User: My starting design is a nanobody against a putative methionine--tRNA ligase from Nitrososphaerota. How does it sit on the target?

Target: MSESASEQFITFEEFSKVHLKIGKVIHAESMQGMKKVFKATIDLGSEQRELAVGGALHYKPEEFVGRMVVVCTNLEPKKIGSIISRGMLLAADGPEGKPVFLTITEDAPLGATIH

Starting design: QLQLVESGGGLVQAGGSLRLSCTASGRAYAMGWFRQGPGKEREFVARINLYGGTTYYADSVKGRFTISRDNAKNTLYLQMNSLKSEDTAVYYCAARGLGWLSFLGLYDSWGKGTRVTVSS

Structure prediction before any mutation:
């Protein structure tokens, strides 16, 4: 493995520890005192969760309502602003630090497992 | 949090070149340069990710600026060529550390800045 640019491989068992699910944003709004992060409520079918979402400098929260999203559901909860975030939306790195959020092109049930 | 120390700013003639450096106290997921011109908001200039070394540039600097990183020294560079008067600004080094906030896309460490003045 090259010290300058190498990636370390993971096993399939390690990969399997990351739980990813399809959810739908049913509510999103700014958080008081937070310029860069907003909060969203995600419907996962069996439950709903509040998440902190990055990208508030690039997006208005209302743009997300109704959007299908990819959620990592088994991150340890973290206090972010006024909420305890119980997961993370997956995004690609875009130009100038803009997060480009992952979605699906065909329907899937809420809470569907992603592999 | 990482400590970030910029250097290399100064006065340079339009059309000239300057190289900025930023030394970090540790590893970061990504490092980048931002700038704030007189009376303007801080704006993105360039970023380089730790893994894969992918680079991103603001449209205003594409083809003129090159970002690079020496991982062994935890040092970020910005090579600035064909400088223009509108490049005059305080340049800030910023980092996204290896942690939760970084993966929300937040830069959690900032340097104090280094001034670049481009004279005509």
């Amino acid at each position: 493995m090259s010290e300058s640019a190498s990636e370390q491989f993971i096993t399939f068992e390690e990969f399997s520890k990351v739980h990813l699910k399809i959810g739908k944003v049913i509510h999103a709004e700014s958080m008081q005192g937070m310029k860069k992060v907003f909060k969203a409520t995600i419907d996962l079918g069996s439950e709903q969760r509040e998440l902190a979402v990055g990208g508030a400098l690039h997006y208005k929260p209302e743009e997300f309502v109704g959007r299908m999203v990819v959620v990592c559901t088994n991150l340890e909860p973290k206090k972010i602003g006024s909420i305890i975030s119980r997961g993370m939306l997956l995004a690609a790195d875009g130009p100038e630090g803009k997060p480009v959020f992952l979605t699906i092109t065909e329907d899937a049930p809420l809470g569907a497992t992603i592999h | 949090q990482l400590q970030l120390v910029e250097s290399g700013g100064g006065l340079v003639q339009a059309g000239g070149s300057l190289r900025l450096s930023c030394t970090a106290s540790g590893r970061a997921y990504a490092m980048g340069w931002f700038r704030q011109g007189p009376g303007k908001e801080r704006e993105f200039v360039a970023r380089i990710n730790l893994y894969g070394g992918t680079t991103y540039y603001a449209d205003s600097v594409k083809g003129r600026f090159t970002i690079s990183r020496d991982n062994a020294k935890n040092t970020l560079y910005l090579q600035m060529n064909s400088l223009k008067s509108e490049d005059t600004a305080v340049y800030y080094c910023a980092a996204r550390g290896l942690g939760w906030l970084s993966f929300l896309g937040l830069y959690d460490s900032w340097g104090k800045g280094t001034r670049v003045t481009v004279s005509s």

Expert: It has no reliable predicted placement. All structures and outcomes here come from computed models of the complex, not from measurements. Residues are numbered sequentially along each chain, without an antibody numbering scheme.

User: What happens if the binder takes tyrosine 56 to histidine, tryptophan 100 to aspartate and leucine 106 to tyrosine?

Expert: Computed binding goes down. Neither this candidate nor the start is placed with confidence, so contacts cannot explain the drop.

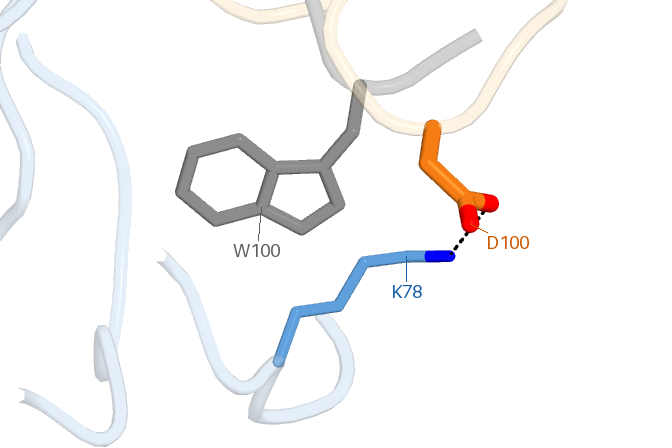
Tryptophan 100 to aspartate, with the old binder laid onto the new pose, the old side chain gray, the new one orange and target Lys78 blue. Dashes in these pictures mark polar contacts in a single prediction; only those that persist from model to model count as bonds in the text.

User: What about leucine 104 to arginine?

Expert: That is predicted to be harmful, so the start remains the working design. A hydrophobic side chain becomes charged, but its surroundings are too uncertain to suggest a cause.

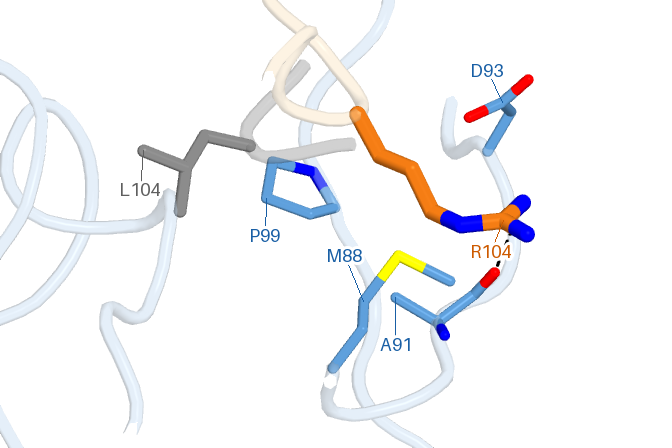
Leucine 104 to arginine near target Met88, Asp93 and Pro99, with the old binder laid onto the new pose.

User: And glycine 52 to aspartate, arginine 96 to glutamine and leucine 106 to isoleucine?

Expert: Computed binding goes up, and this becomes the working design. A defined pose emerges: binder Ile106 rests against target Lys36 and Val37, binder Gln96 grazes target Gly97, and binder Asp52 has no consistent partner. The branched isoleucine may fit that surface well, but the credit cannot be divided among the mutations.

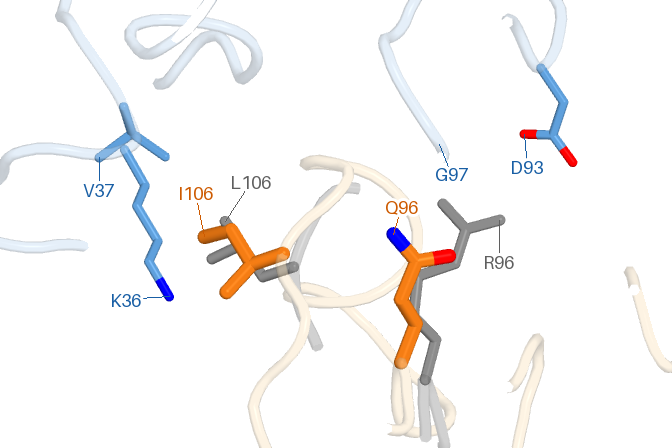
Leucine 106 to isoleucine and arginine 96 to glutamine, with target Lys36, Val37, Asp93 and Gly97.

User: What does tyrosine 29 to arginine do?

Expert: It is predicted to be helpful and is carried forward. The tyrosine only brushes target Asp93, whereas arginine forms a salt bridge with it, so pairing opposite charges probably explains the gain. Meanwhile, binder Tyr56 trades contacts with target Asp93 and Gly94 for Glu96, and binder Leu104 leaves target Val53.

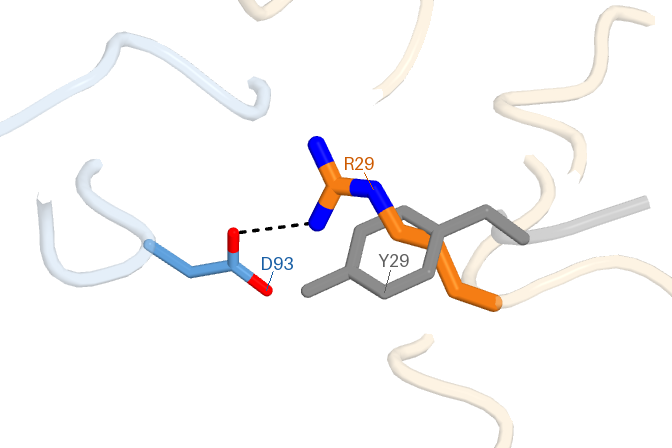
Tyrosine 29 to arginine beside target Asp93.

User: How about tyrosine 56 to glycine with leucine 104 to proline?

Expert: Computed binding falls sharply. In the working design, Tyr56 lies against target Pro95 and Glu96, and binder Leu104 against target Val37, Ala52 and Met88. The candidate has no dependable pose, perhaps because glycine removes the ring, proline constrains the loop, or both.

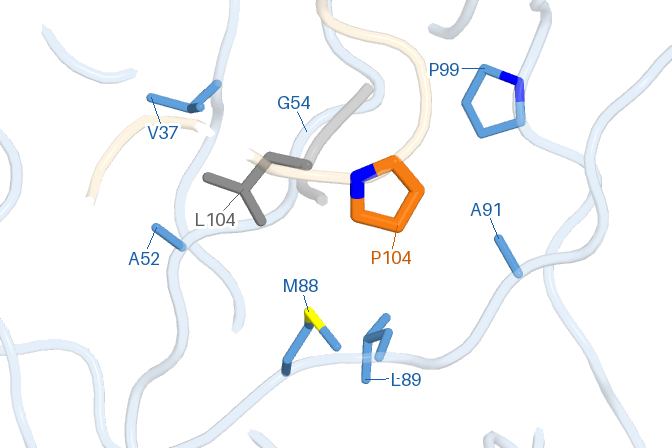
Leucine 104 to proline among target Val37, Ala52, Met88 and their neighbours.

User: And phenylalanine 103 to proline?

Expert: The prediction is strongly harmful. Both side chains touch target Met88, but binder Trp100 loses target Ser85, binder Tyr56 shifts from target Glu96 to Asp93 and Gly94, and binder Leu104 picks up target Gly54. Proline may reshape the loop and unsettle the wider fit.

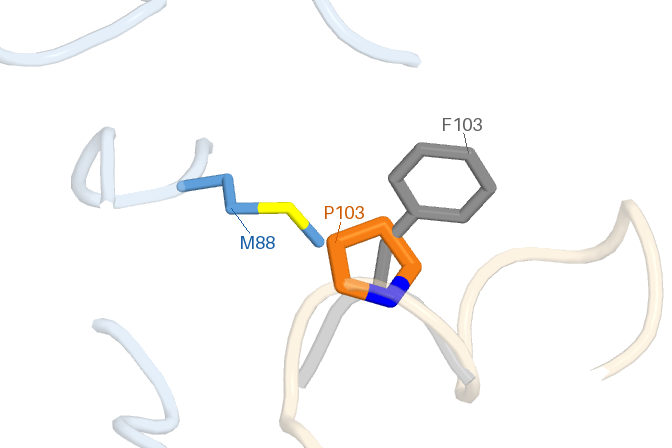
Phenylalanine 103 to proline beside target Met88.

User: What about tyrosine 56 to lysine plus glycine 105 to serine?

Expert: Computed binding goes down a long way, and the placement becomes uncertain. Lysine replaces the ring lying on target Pro95 and Glu96, while serine adds bulk where the glycine skims target Gly97 and Pro99. Either could contribute.

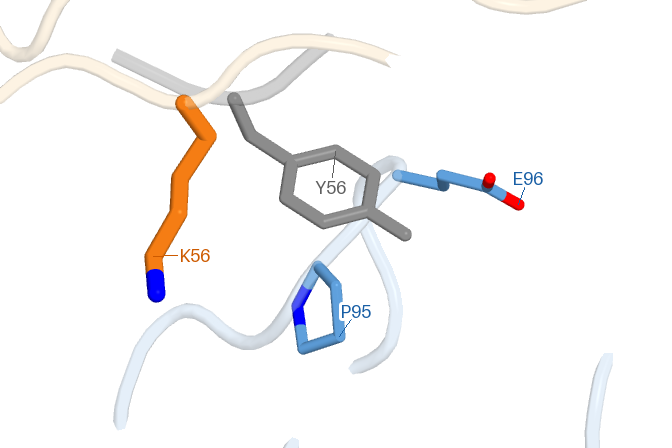
Tyrosine 56 to lysine with target Pro95 and Glu96.

User: Suppose the mutations are arginine 47 to serine and phenylalanine 103 to glutamine?

Expert: Together they are predicted to be very harmful. Binder Arg47 lies along target Asp93, Glu96 and Gly97 and forms a salt bridge with Asp93; serine keeps none of this. Polar glutamine only grazes target Leu75 and Met88, and binder Trp100 loses target Leu75 and Ser85. Both charge pairing and hydrophobic packing appear to suffer.

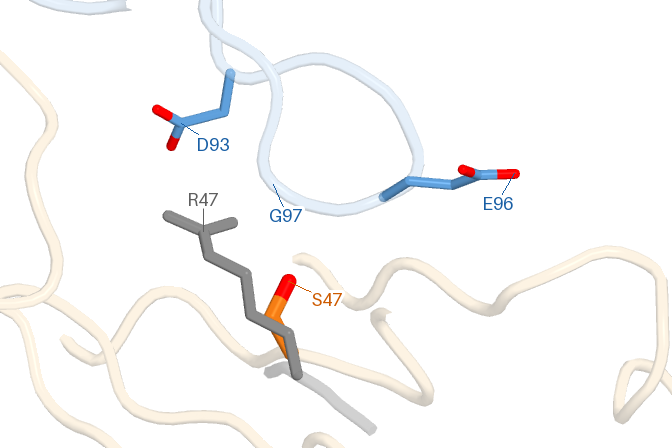
Arginine 47 to serine with target Asp93, Glu96 and Gly97.

User: And asparagine 49 to valine with tryptophan 100 to valine?

Expert: Computed binding drops steeply. The broad tryptophan ring spans target Leu75, Lys78, Ile80, Ser85 and Met88, while its small replacement reaches only Lys78. Binder position 49 also loses a hydrogen bond to target Asp93. The lost ring is a plausible cause, though it is not tested alone.

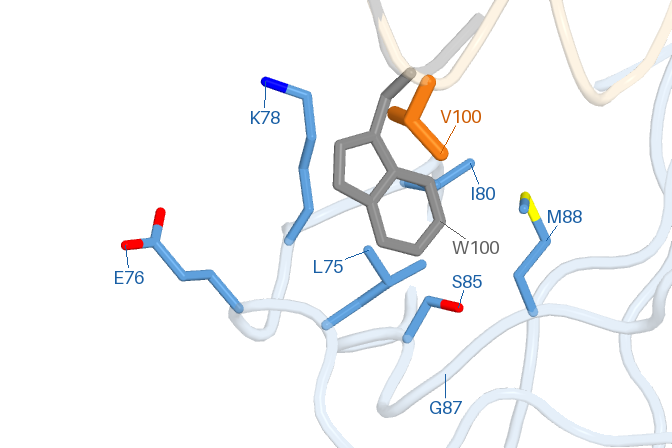
Tryptophan 100 to valine among target Leu75, Lys78, Ile80, Ser85 and Met88.

User: What does arginine 47 to glutamate do?

Expert: It is predicted to be severely harmful, leaving no trustworthy pose. The salt bridge to target Asp93 is no longer possible, and a negative side chain would probably be repelled by both Asp93 and Glu96.

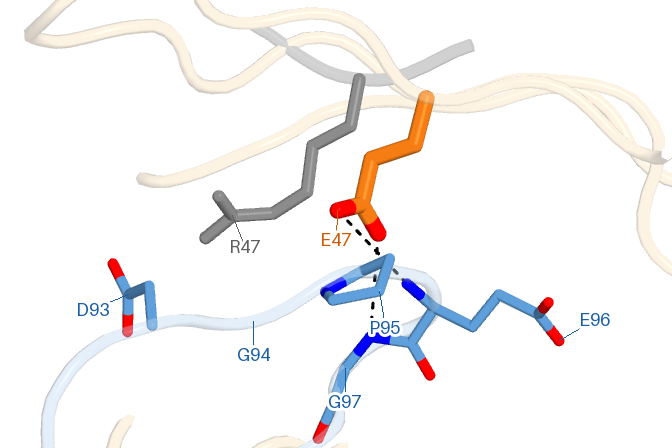
Arginine 47 to glutamate beside the target stretch from Asp93 to Gly97.

User: What about arginine 29 to alanine, glutamine 96 to isoleucine and isoleucine 106 to leucine?

Expert: Computed binding goes far down, and the binder has no clear placement. Alanine cannot pair with target Asp93, which may matter, but the light touch on target Gly97 and the packing against target Lys36 are at stake too.

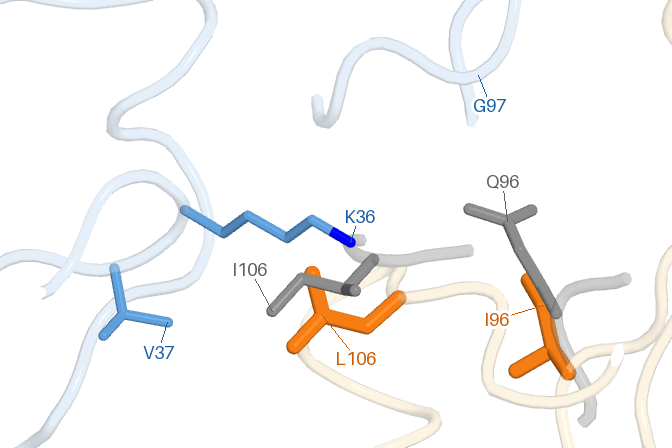
Isoleucine 106 to leucine and glutamine 96 to isoleucine, with target Lys36, Val37 and Gly97.

User: And tyrosine 107 to proline?

Expert: This candidate shows a large fall in computed binding. The tyrosine rests on target Glu96 and hydrogen-bonds to its backbone. Proline has neither the reach nor the hydroxyl and may bend the loop, which could explain why the pose becomes unreliable.

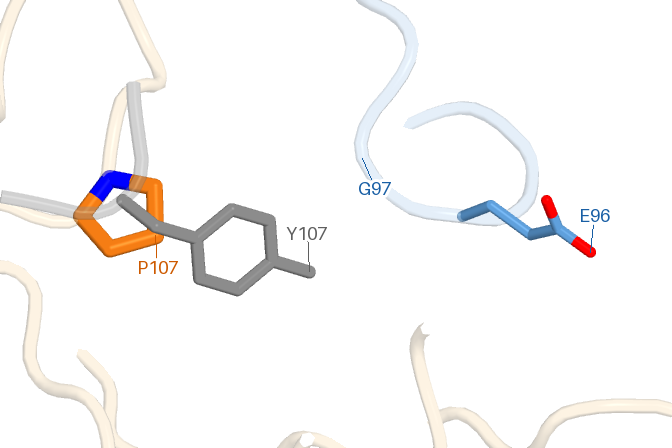
Tyrosine 107 to proline near target Glu96 and Gly97.

User: How do asparagine 49 to serine and threonine 54 to isoleucine fare?

Expert: Computed binding goes up, and both join the working design. Neither new residue holds a consistent target contact, and the asparagine's hydrogen bond to target Asp93 is lost. Binder Gln96, however, gains one to the backbone of target Gly97. The benefit may be indirect, since the mutated residues' own contacts do not explain it.

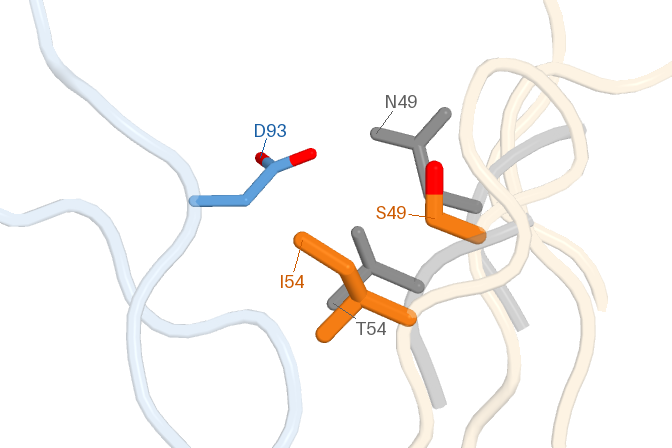
Asparagine 49 to serine and threonine 54 to isoleucine, with target Asp93.

User: What about arginine 29 to tyrosine with glutamine 96 to isoleucine?

Expert: The pair is predicted to be very harmful, with no settled pose. Tyrosine lacks the charge for target Asp93, and isoleucine's side chain cannot hydrogen-bond to target Gly97, so lost polar anchoring is a likely reason.

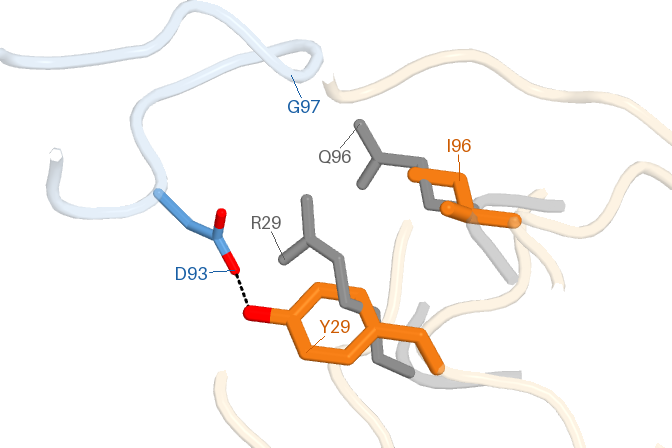
Arginine 29 to tyrosine and glutamine 96 to isoleucine, with target Asp93 and Gly97.

User: And aspartate 52 to serine, glutamine 96 to isoleucine and phenylalanine 103 to aspartate?

Expert: Computed binding falls heavily, and the placement is again uncertain. Binder Asp52 has no regular contact to lose, but the amide that bonds to target Gly97 is gone, and a charge replaces the ring against hydrophobic target Met88. Either could be costly.

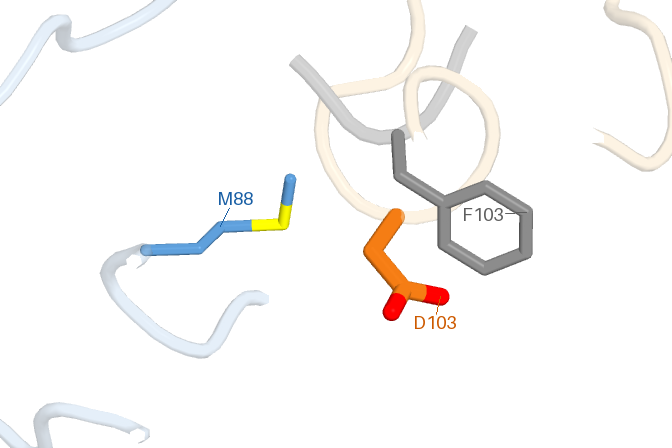
Phenylalanine 103 to aspartate near target Met88, with the candidate laid onto the earlier design's pose.

User: What happens with arginine 29 to tryptophan and phenylalanine 103 to leucine?

Expert: They are predicted to be strongly harmful. Leucine still meets target Met88, but tryptophan merely brushes target Asp93, with no salt bridge. Binder Arg47, Gln96 and Trp100 also lose contacts with target Asp93, Gly97 and Ser85, respectively. Bulk seems a poor substitute for charge, although the leucine may share the blame.

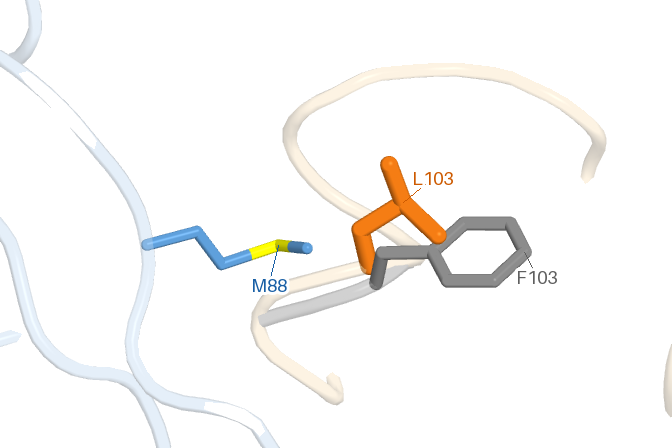
Phenylalanine 103 to leucine beside target Met88.

User: And glutamine 96 to glutamate alone?

Expert: Computed binding goes down sharply. The hydrogen bond to the backbone of target Gly97 fades to a light touch, while binder Arg47 and Tyr56 lose packing against target Asp93 and Glu96, respectively. Glutamate has nearly the same shape, so the likely causes are its missing hydrogen-bond donor and its negative charge near an acidic stretch.

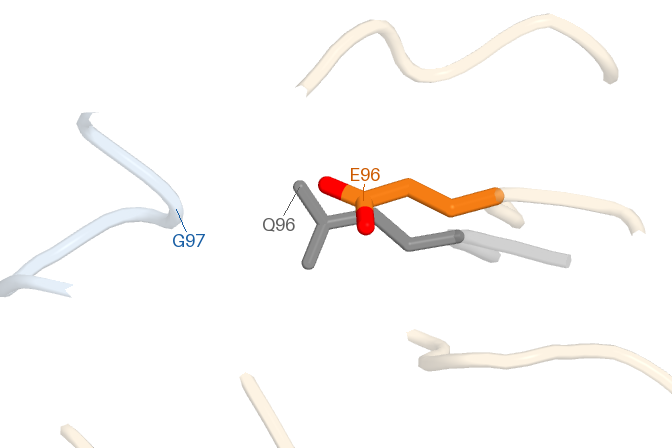
Glutamine 96 to glutamate beside target Gly97.

User: How about arginine 29 to tyrosine with isoleucine 106 to leucine?

Expert: That combination is predicted to be very harmful. Tyrosine touches and hydrogen-bonds to target Asp93, and leucine lies against target Lys36 and Val37. Yet the salt bridge is gone, binder Gln96 loses its bond to target Gly97, and binder Leu104 moves from target Met88 to Gly54. A neutral hydrogen bond may be unable to replace the charge pair.

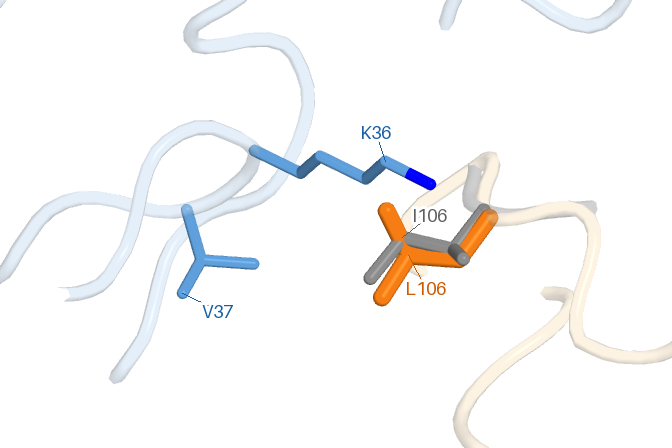
Isoleucine 106 to leucine with target Lys36 and Val37.

User: What does tyrosine 56 to lysine do by itself?

Expert: Computed binding drops greatly, and no convincing pose remains, so this mutation does damage even without glycine 105 to serine. Target Pro95 and Glu96 seem to suit a flat ring better than a flexible chain, despite lysine's charge being opposite to the glutamate's.

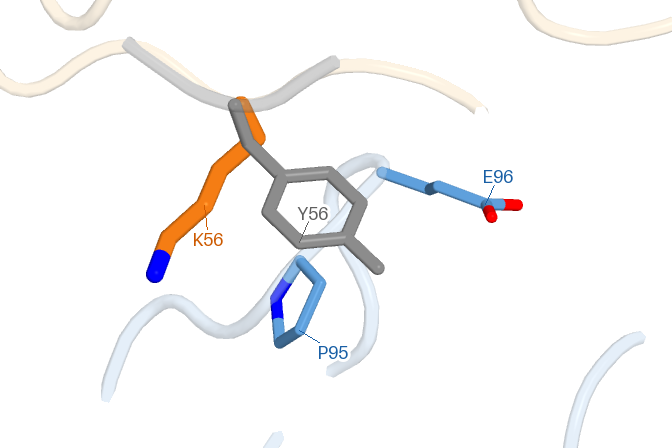
Tyrosine 56 to lysine beside target Pro95 and Glu96.

User: Which design comes out best overall?

Expert: It is the working design carrying tyrosine 29 to arginine, asparagine 49 to serine, glycine 52 to aspartate, threonine 54 to isoleucine, arginine 96 to glutamine and leucine 106 to isoleucine. Its computed binding is far above that of the start, and its interface is predicted with moderate confidence.

Final design: QLQLVESGGGLVQAGGSLRLSCTASGRARAMGWFRQGPGKEREFVARISLYDGITYYADSVKGRFTISRDNAKNTLYLQMNSLKSEDTAVYYCAAQGLGWLSFLGIYDSWGKGTRVTVSS

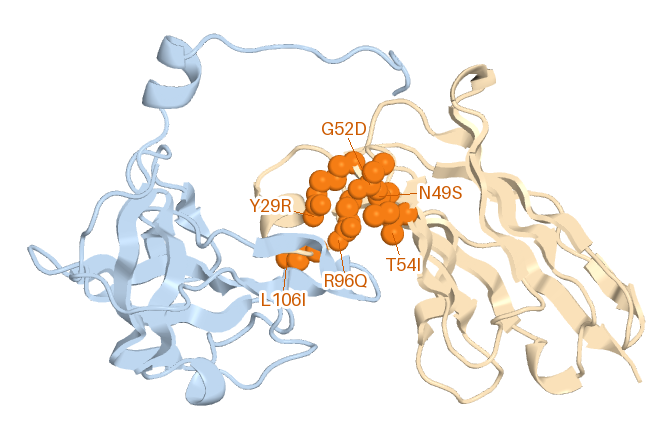
The whole final complex, with the target pale blue, the binder pale orange and side chains that differ from the start as orange spheres.

User: So what does this target want from a binder?

Expert: Along the target's acidic stretch, the predictions favor binder arginines at 29 and 47, both paired with target Asp93, and a neutral hydrogen-bond donor, binder Gln96, for the backbone of target Gly97. They also favor rings here: binder Tyr56 on target Pro95 and Glu96, and binder Tyr107 on that same glutamate, which the unmutated binder Phe44 also touches.

On the more hydrophobic surface, they favor the binder's large Trp100 across target Leu75, Ile80 and Met88. Binder Phe103 and Leu104 also gather around that methionine, and binder Ile106 rests on target Lys36, though much of this evidence comes from combined mutations.

The predictions argue against negative charge at binder positions 47 and 96, lysine at 56, and proline at 103 or 107. Candidates that give up binder Arg29 or shrink Trp100 also fare poorly, always alongside other mutations, so the favored course is to keep both.